# Tuning a minibinder against ToxS

The target was the regulatory protein ToxS from Vibrio hepatarius: MKYKFVFSIAVCSLVLSGFFWESKNHRVENIMIERDWEMKVVTIIPPKYQERAFGDVNQISINAELSFSADGTYQRLTRMQLQSHLSSEQSDLLITDSGIWKVKGGYLLMSPIDFQSGEPTNDASTRRQTEVIKQFYRMETQQSREIQFVNERTLLLSGIGLSSIVLTSRSS

The starting binder had 80 residues: GEDGDEDDDDEEEERELQEIFAFLRLSPFVIAMRTIAEANGNDPKSLRLLRRAQAVLRHFEETPDEAEAAALVEAIRRAL

Folding the sequences together gives this model.
């Protein structure tokens, strides 16, 4: 008698826990799908890193638009701008990537399947820097990141260690 | 090259590249904290966290230590 009652309570607790956990994931997924997300980052390159890897490039600007679809795919369009202290022209690069996304346990998983970029502006000295930054950007996309909602339009995606990005939404 | 000098150069280049990648990860964190502070109406707590993030970046630029920076970043994220 007691064992049947205790077993029933344990089973109900497991079922309710699974239902509530799935409900939270579904609500987070809906928020991701309903909005168009934007990331804007400007990085000033210190002179020591210019000498070692970036050459004349002293600033990198990233503007990305990211959307998540209910079918489990994402699409991202990134405009990356590399600015040189020796030239008034900036090197523009358009990156598009798409792949699979999933929310699990409060984490966003993104797995790029297609990653394409246009040709850099045709300066050989910036071509190498562009390829390094593209590889870094591609690597940073494939991570599991904890989702923290700052408010309805702003979220922080945190990986283990230093990896953090913020997404903002302009539209509902 | 010749002998161990080329092996030492390869290891040094790899360490330098990893330091640069750590910088490229840490710099956006400061932008993220500024965005969060603005979203919170620049309240004193958020501004203090932003200043801590800026200090982590400045310190990393002077004395690069990825493990130290990661611990400090995690502490800031937990305080959000």
């Amino acid at each position: 008698m007691k064992y049947k009652f205790v077993f029933s309570i344990a089973v109900c607790s497991l079922v309710l826990s699974g239902f509530f956990w799935e409900s939270k994931n579904h609500r987070v997924e809906n928020i991701m799908i309903e909005r168009d997300w934007e990331m804007k980052v400007v990085t000033i390159i210190p002179p020591k890193y210019q000498e070692r890897a970036f050459g004349d490039v002293n600033q990198i600007s990233i503007n990305a638009e990211l959307s998540f679809s209910a079918d489990g795919t994402y699409q991202r369009l990134t405009r990356m701008q590399l600015q040189s202290h020796l030239s008034s022209e900036q090197s523009d690069l358009l990156i598009t990537d798409s792949g699979i996304w999933k929310v699990k346990g409060g984490y966003l998983l993104m797995s790029p399947i297609d990653f394409q970029s246009g040709e850099p502006t045709n300066d050989a000295s910036t071509r190498r820097q562009t390829e390094v930054i593209k590889q870094f950007y591609r690597m940073e996309t494939q991570q599991s990141r904890e989702i923290q909602f700052v408010n309805e339009r702003t979220l922080l995606l945190s990986g283990i260690g230093l990896s953090s990005i913020v997404l903002t939404s302009r539209s509902s | 090259g010749e002998d161990g000098d080329e092996d030492d150069d390869d290891e040094e280049e790899e360490r330098e590249l990893q330091e640069i990648f750590a910088f490229l990860r840490l710099s956006p964190f400061v932008i993220a904290m500024r965005t969060i502070a603005e979203a919170n109406g620049n309240d004193p707590k958020s501004l203090r966290l932003l200043r801590r993030a800026q200090a982590v970046l400045r310190h990393f630029e002077e004395t690069p230590d990825e493990a130290e920076a990661a611990a400090l970043v995690e502490a800031i994220r937990r305080a959000l």

The site on ToxS combined a helical region around Tyr49 and Phe136, strands bearing Val41, Leu156 and Val166, and a loop at Leu162. The binder met it mainly through its first and third helices.

All structures and binding effects here were predicted by computation, not measured. Each mutant was built on the current lead, initially the starting design, and its substitutions were kept only where stated.

## 1. Binder positions 25 and 29

Glutamine went in place of Arg25, which salt-bridged to ToxS Glu140, and tryptophan in place of Phe29, which lay against ToxS Ser164. Predicted binding was essentially unchanged. Gln25 hydrogen-bonded to Glu140 and Trp29 reached ToxS Leu156 and Ser158, but lost packing elsewhere may have offset these additions.

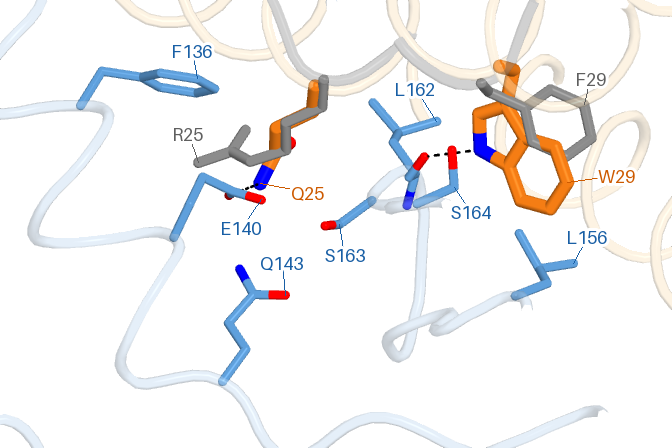
Gln25 and Trp29 near ToxS Glu140 and Ser164, with old side chains gray, new ones orange and target residues blue. Only one of the repeated predictions is pictured each time, with dashes for its possible hydrogen bonds; the text follows the consensus of the predictions, so the two can differ.

## 2. Binder position 19

This mutant had asparagine in place of Glu19, which paired with ToxS Lys48 and Arg52 and hydrogen-bonded to Tyr49. The calculation showed no real preference. Asn19 only grazed Tyr49, suggesting that those polar contacts added little, as often happens when water competes for them.

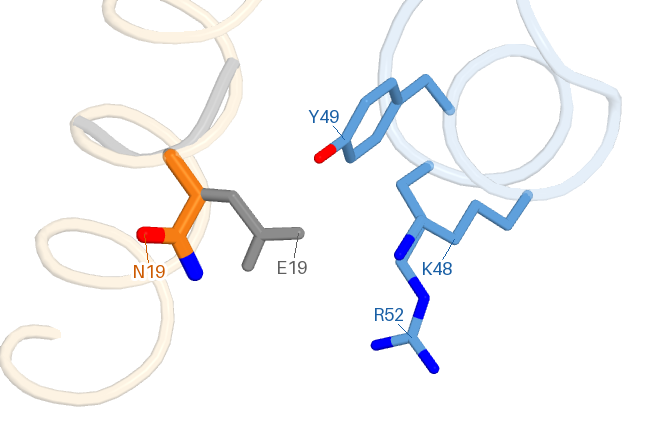
Asparagine in place of Glu19, near ToxS Lys48, Tyr49 and Arg52.

## 3. Binder positions 19, 77 and 80

Glutamine went in place of Glu19, glutamate in place of Arg77 and tryptophan in place of Leu80. Arg77 had hydrogen-bonded to ToxS Ser164 and the Gly161 backbone, while Leu80 skimmed ToxS Gln148 and Leu156.

Predicted binding was greatly reduced. Gln19 lost the salt bridges, Trp80 met ToxS Val150, and Glu77 kept only the Ser164 bond. Glutamate cannot donate hydrogen bonds to backbone carbonyls, making it a plausible but unproven culprit.

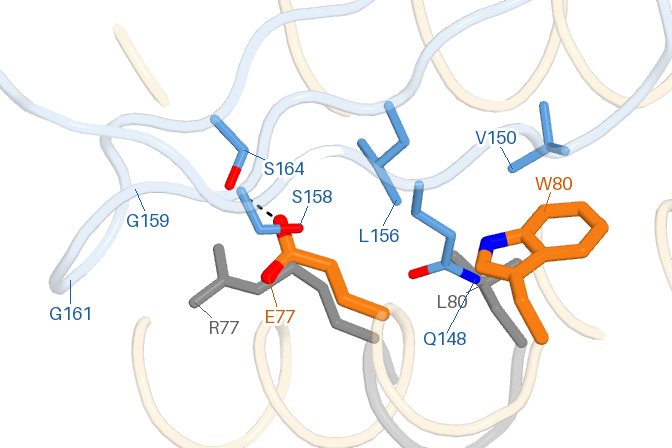
Glu77 and Trp80 near ToxS Val150, Gly161 and Ser164.

## 4. Binder positions 23, 31 and 40

Here came tryptophan in place of Phe23, asparagine in place of Ile31 and arginine in place of Asn40. Phe23 had rested on ToxS Thr43, Pro46 and Tyr49, Ile31 on Val41, and Asn40 loosely on Val150.

The calculation favored this mutant, which became the current lead. Trp23 and Asn31 hydrogen-bonded to the backbone of ToxS Ile44 and Val42, respectively, while Arg40 stayed peripheral. Satisfying that strand's backbone may have helped, though the three effects were not separated.

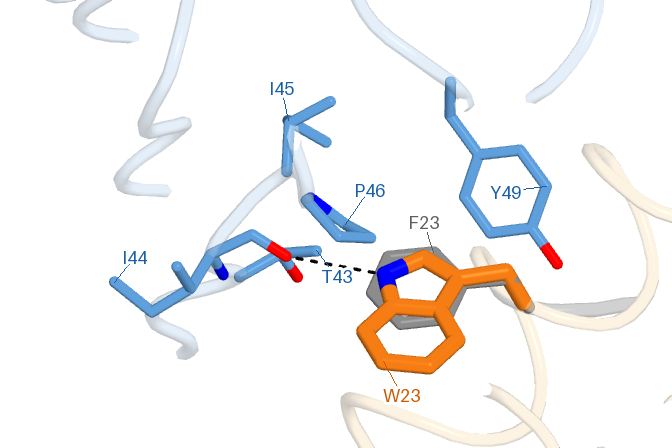
Tryptophan in place of Phe23, beside ToxS Ile44, Pro46 and Tyr49.

## 5. Binder positions 21 and 39

Methionine was tried in place of Phe21, which touched ToxS Val132 and Phe136, with proline in place of Ala39, which touched ToxS Thr154. Predicted binding hardly moved. Pro39 lost its contact, but Met21 settled against ToxS Phe136 and Met139, a patch that apparently accepted a flexible hydrophobic group too.

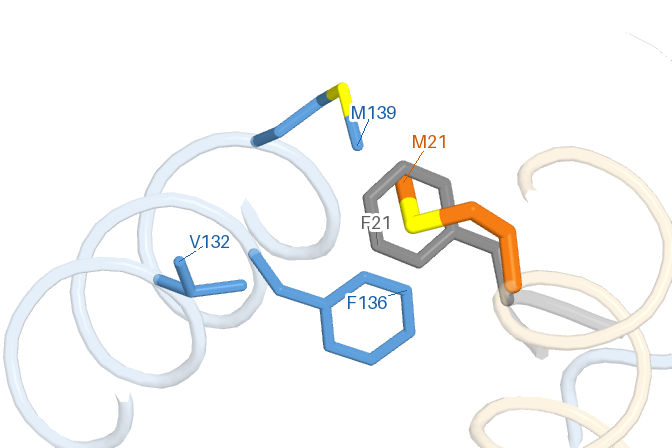
Methionine in place of Phe21, near ToxS Val132, Phe136 and Met139.

## 6. Binder positions 20, 60 and 77

This mutant carried valine in place of both Ile20 and Phe60, and phenylalanine in place of Arg77. Ile20 had contacted ToxS Tyr49, Arg52 and Phe54, Phe60 had brushed Tyr49, and Arg77 had bonded to the target's 161–164 segment.

It was strongly disfavored by the calculation. Val20 still reached Tyr49 and Phe54, but Val60 had no lasting contact. Phe77 lay against the target without arginine's hydrogen bonds, a likely part of the cost.

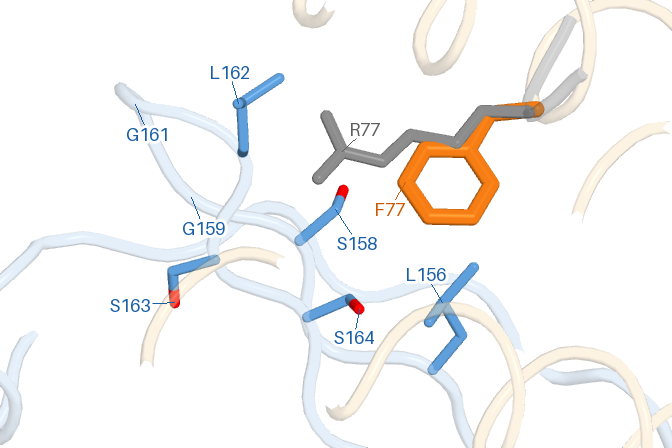
Phenylalanine in place of Arg77, near ToxS Leu156, Ser158 and Ser164.

## 7. Binder positions 24, 36 and 77

Phenylalanine went in place of Leu24, leucine in place of Ile36 and methionine in place of Arg77. Leu24 had touched ToxS Phe54 and Phe136, and Ile36 had spanned ToxS Val150, Leu156 and Val166.

Predicted binding was reduced. Phe24 reached further, but Leu36 kept only Val150 and Met77 only Leu156. Thinner strand packing and the loss of Arg77's hydrogen bonds could both have contributed.

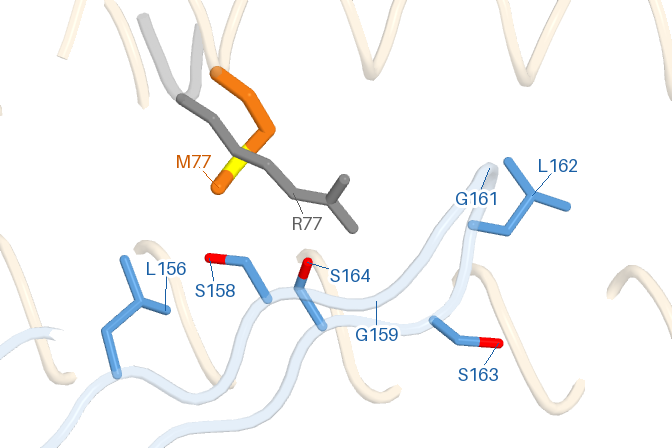
Methionine in place of Arg77, near ToxS Leu156 and Gly161.

## 8. Binder position 69

Serine was put in place of Ala69, at the fringe of ToxS Leu162. Predicted binding stayed level. Ser69 was equally marginal, so its hydroxyl probably had little to offer.

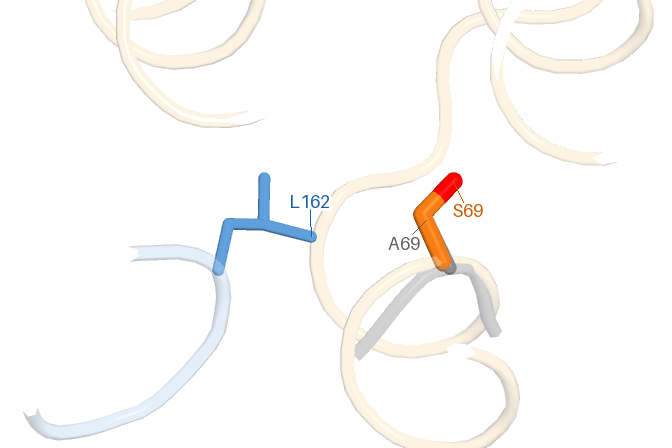
Serine in place of Ala69, near ToxS Leu162.

## 9. Binder positions 25 and 70

Glutamine in place of Arg25, the partner of ToxS Glu140, came with glutamate in place of Ala70, which sat against ToxS Gly161 and Leu162. The calculation neither favored nor disfavored the pair. Glu70 kept both contacts and Gln25 hydrogen-bonded to Glu140, suggesting that a neutral donor sufficed.

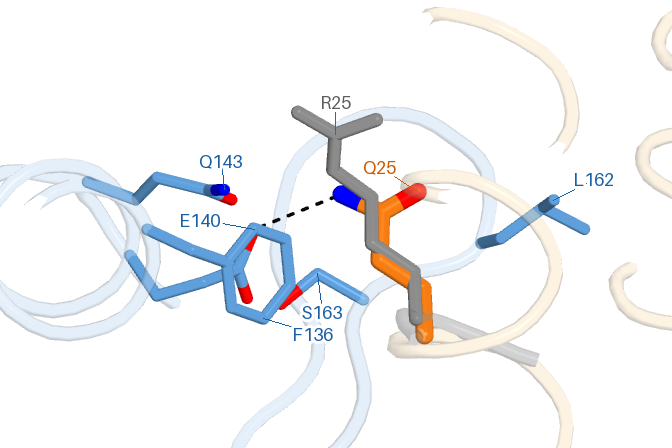
Glutamine in place of Arg25, beside ToxS Phe136, Glu140 and Leu162.

## 10. Binder position 80

Valine went in place of the terminal Leu80, which only skimmed ToxS Leu156. Predicted binding improved, making this the current lead. Val80 packed against Leu156, and the binder's Arg77 gained contacts with ToxS Leu156 and Gln148. The shorter side chain probably let this end sit closer.

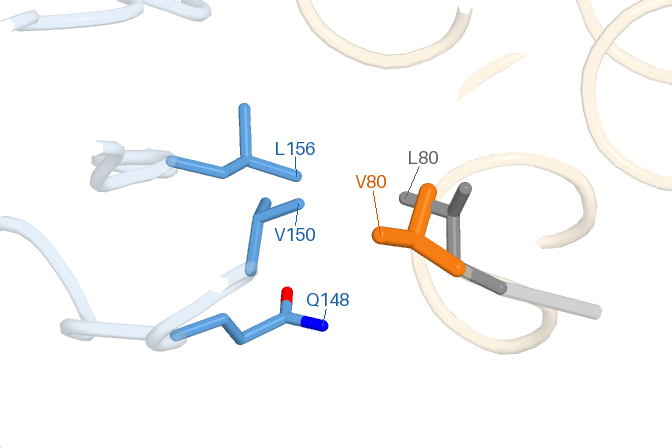
Valine in place of Leu80, near ToxS Gln148, Val150 and Leu156.

## 11. Binder position 77

This mutant had lysine in place of Arg77, which by now bonded to ToxS Ser164 and the backbone of Gln148, Gly159, Gly161 and Ser163. The calculation disfavored it. Lys77 lost the Gln148 and Gly159 bonds and the Leu156 packing. Since the charge was preserved, arginine's broad guanidinium group and greater reach probably mattered.

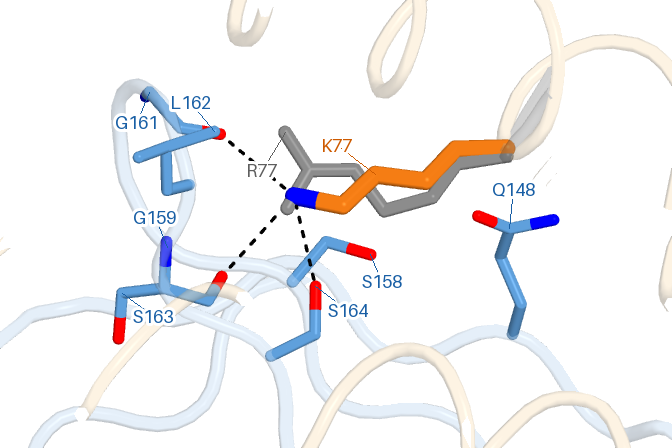
Lysine in place of Arg77, near ToxS Gly159, Gly161 and Ser164.

## 12. Binder positions 24, 27 and 35

Isoleucine went in place of both Leu24 and Thr35, and tryptophan in place of Ser27. Leu24 had touched ToxS Phe54 and Phe136, Thr35 had touched Val166, and Ser27 had hovered by target residues 42–44.

Predicted binding was about the same. Both isoleucines preserved their contacts. Trp27 added packing and a backbone hydrogen bond at ToxS Ile44, perhaps balanced by losses at binder positions 31, 39 and 61.

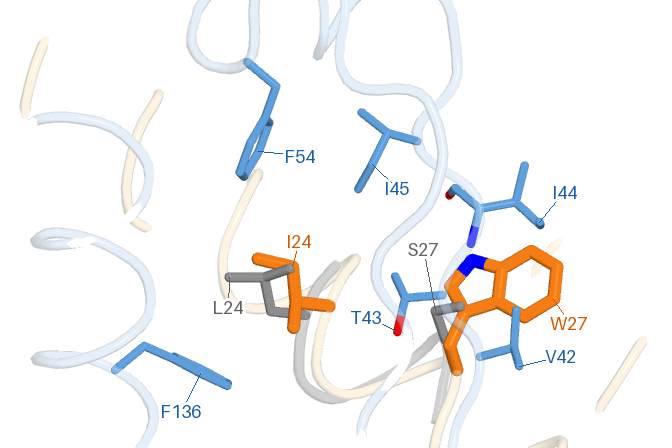
Ile24 and Trp27 near ToxS Thr43, Ile44, Phe54 and Phe136.

## 13. Binder positions 60 and 69

Arginine was tried in place of Phe60 and glutamate in place of Ala69, which had lightly touched ToxS Tyr49 and Leu162, respectively. Predicted binding fell sharply.

Arg60 grazed Leu162, Glu69 pressed against it, and the binder's Glu19 lost its bonds to ToxS Lys48 and Tyr49. These contacts did not explain so large a drop. Phe60 may have supported the binder's own fold, or the new charges may have suited a nonpolar neighbor poorly.

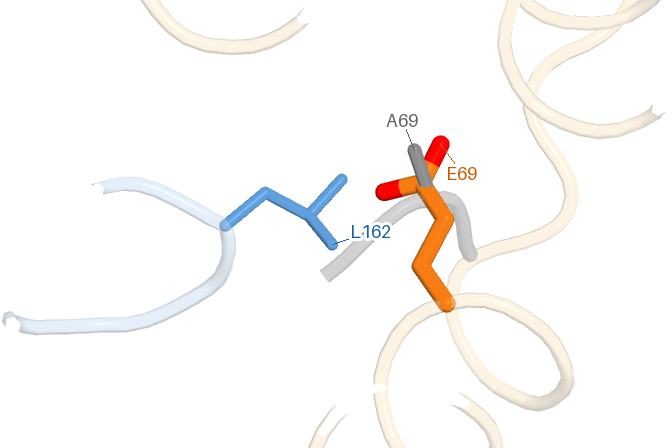
Glutamate in place of Ala69, beside ToxS Leu162.

## 14. Binder positions 28 and 32

Isoleucine went in place of Pro28, which touched ToxS Val41, and valine in place of Ala32, which touched ToxS Val166. The pair was favored by the calculation and became the current lead.

Ile28 bridged Val41 and ToxS Phe136, while Val32 covered ToxS Ser164, Ile165 and Val166. Fuller hydrophobic packing was a likely reason, and removing proline may have steadied the helix. Trp23 traded its hydrogen bond for more packing.

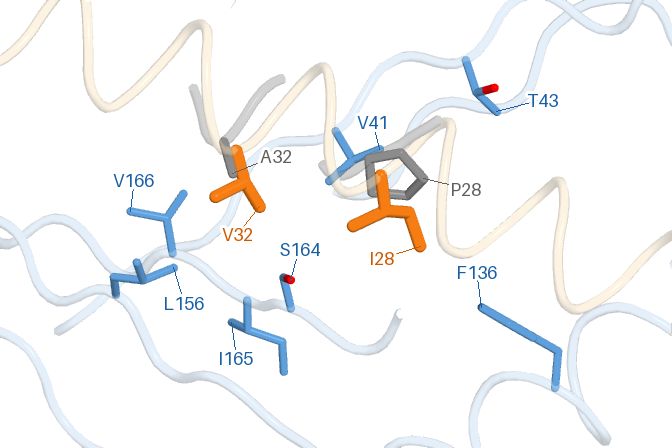
Ile28 and Val32 near ToxS Val41, Phe136 and Val166.

## 15. Binder position 66

Alanine was put in place of Glu66, which leaned on ToxS Leu162. No clear change in predicted binding followed. Ala66 scarcely reached Leu162, but other binder residues still surrounded it, perhaps making this contact dispensable.

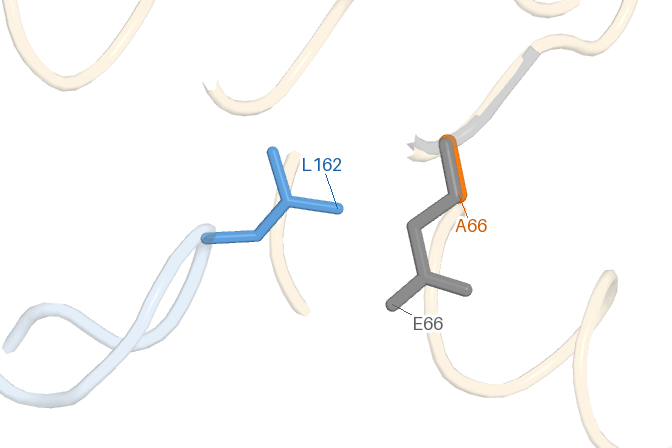
Alanine in place of Glu66, near ToxS Leu162.

## 16. Binder positions 5, 25 and 27

This mutant combined glycine in place of Asp5, glutamine in place of Arg25 and aspartate in place of Ser27. Asp5 had no stable target contact, whereas Arg25 paired with ToxS Glu140 and Ser27 hydrogen-bonded to ToxS Thr43.

Predicted binding was effectively unchanged. Gly5 stayed clear of the target, while Gln25 and Asp27 hydrogen-bonded to the same partners, which probably explained the tolerance.

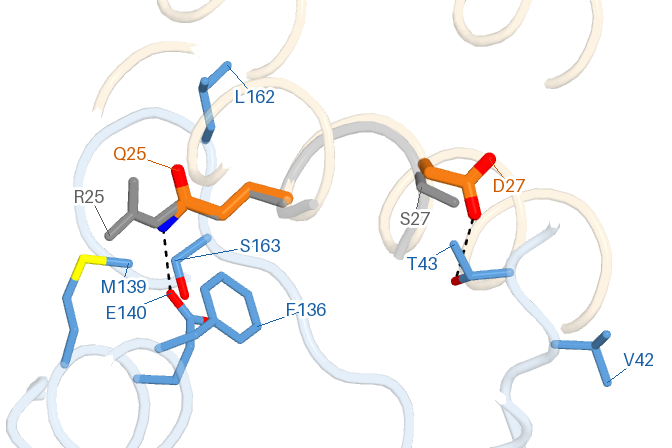
Gln25 and Asp27 near ToxS Glu140 and Thr43.

## What ToxS wanted from a binder

Mutant 14 was the best design, with a confidently modelled interface and much better predicted binding than the start. It carried Trp23, Ile28, Asn31, Val32, Arg40 and Val80: GEDGDEDDDDEEEERELQEIFAWLRLSIFVNVMRTIAEARGNDPKSLRLLRRAQAVLRHFEETPDEAEAAALVEAIRRAV

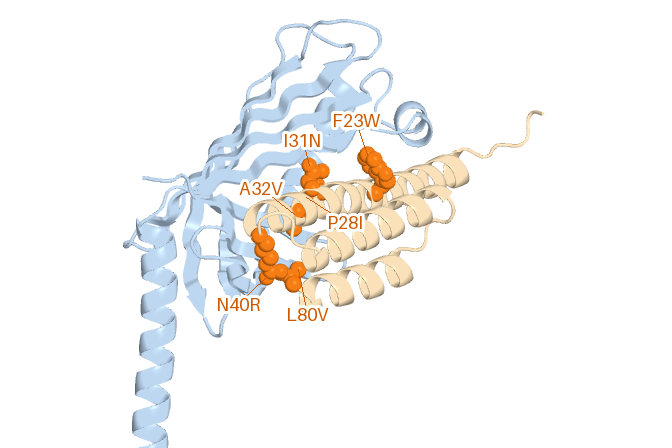
The final complex, with ToxS pale blue, the binder pale orange and side chains differing from the start as orange spheres.

The predictions favored a hydrophobic face on the first helix. Binder positions 20, 21 and 24 covered ToxS Tyr49, Phe54 and Phe136, and branched side chains at 28, 32 and 36 fitted the strands. Trp23 and Asn31, introduced together, suited the target's 41–49 stretch.

At the binder's other end, the calculation preferred arginine at 77, hydrogen-bonding to the target backbone, and compact valine at 80 against ToxS Leu156. Salt bridges from binder positions 19 and 25 appeared replaceable, and 27, 66 and 70 were tolerant.

The main thing to avoid was replacing Arg77, since even lysine reduced predicted binding. Replacing the binder's Phe60 also looked risky, although it was only ever changed alongside other residues.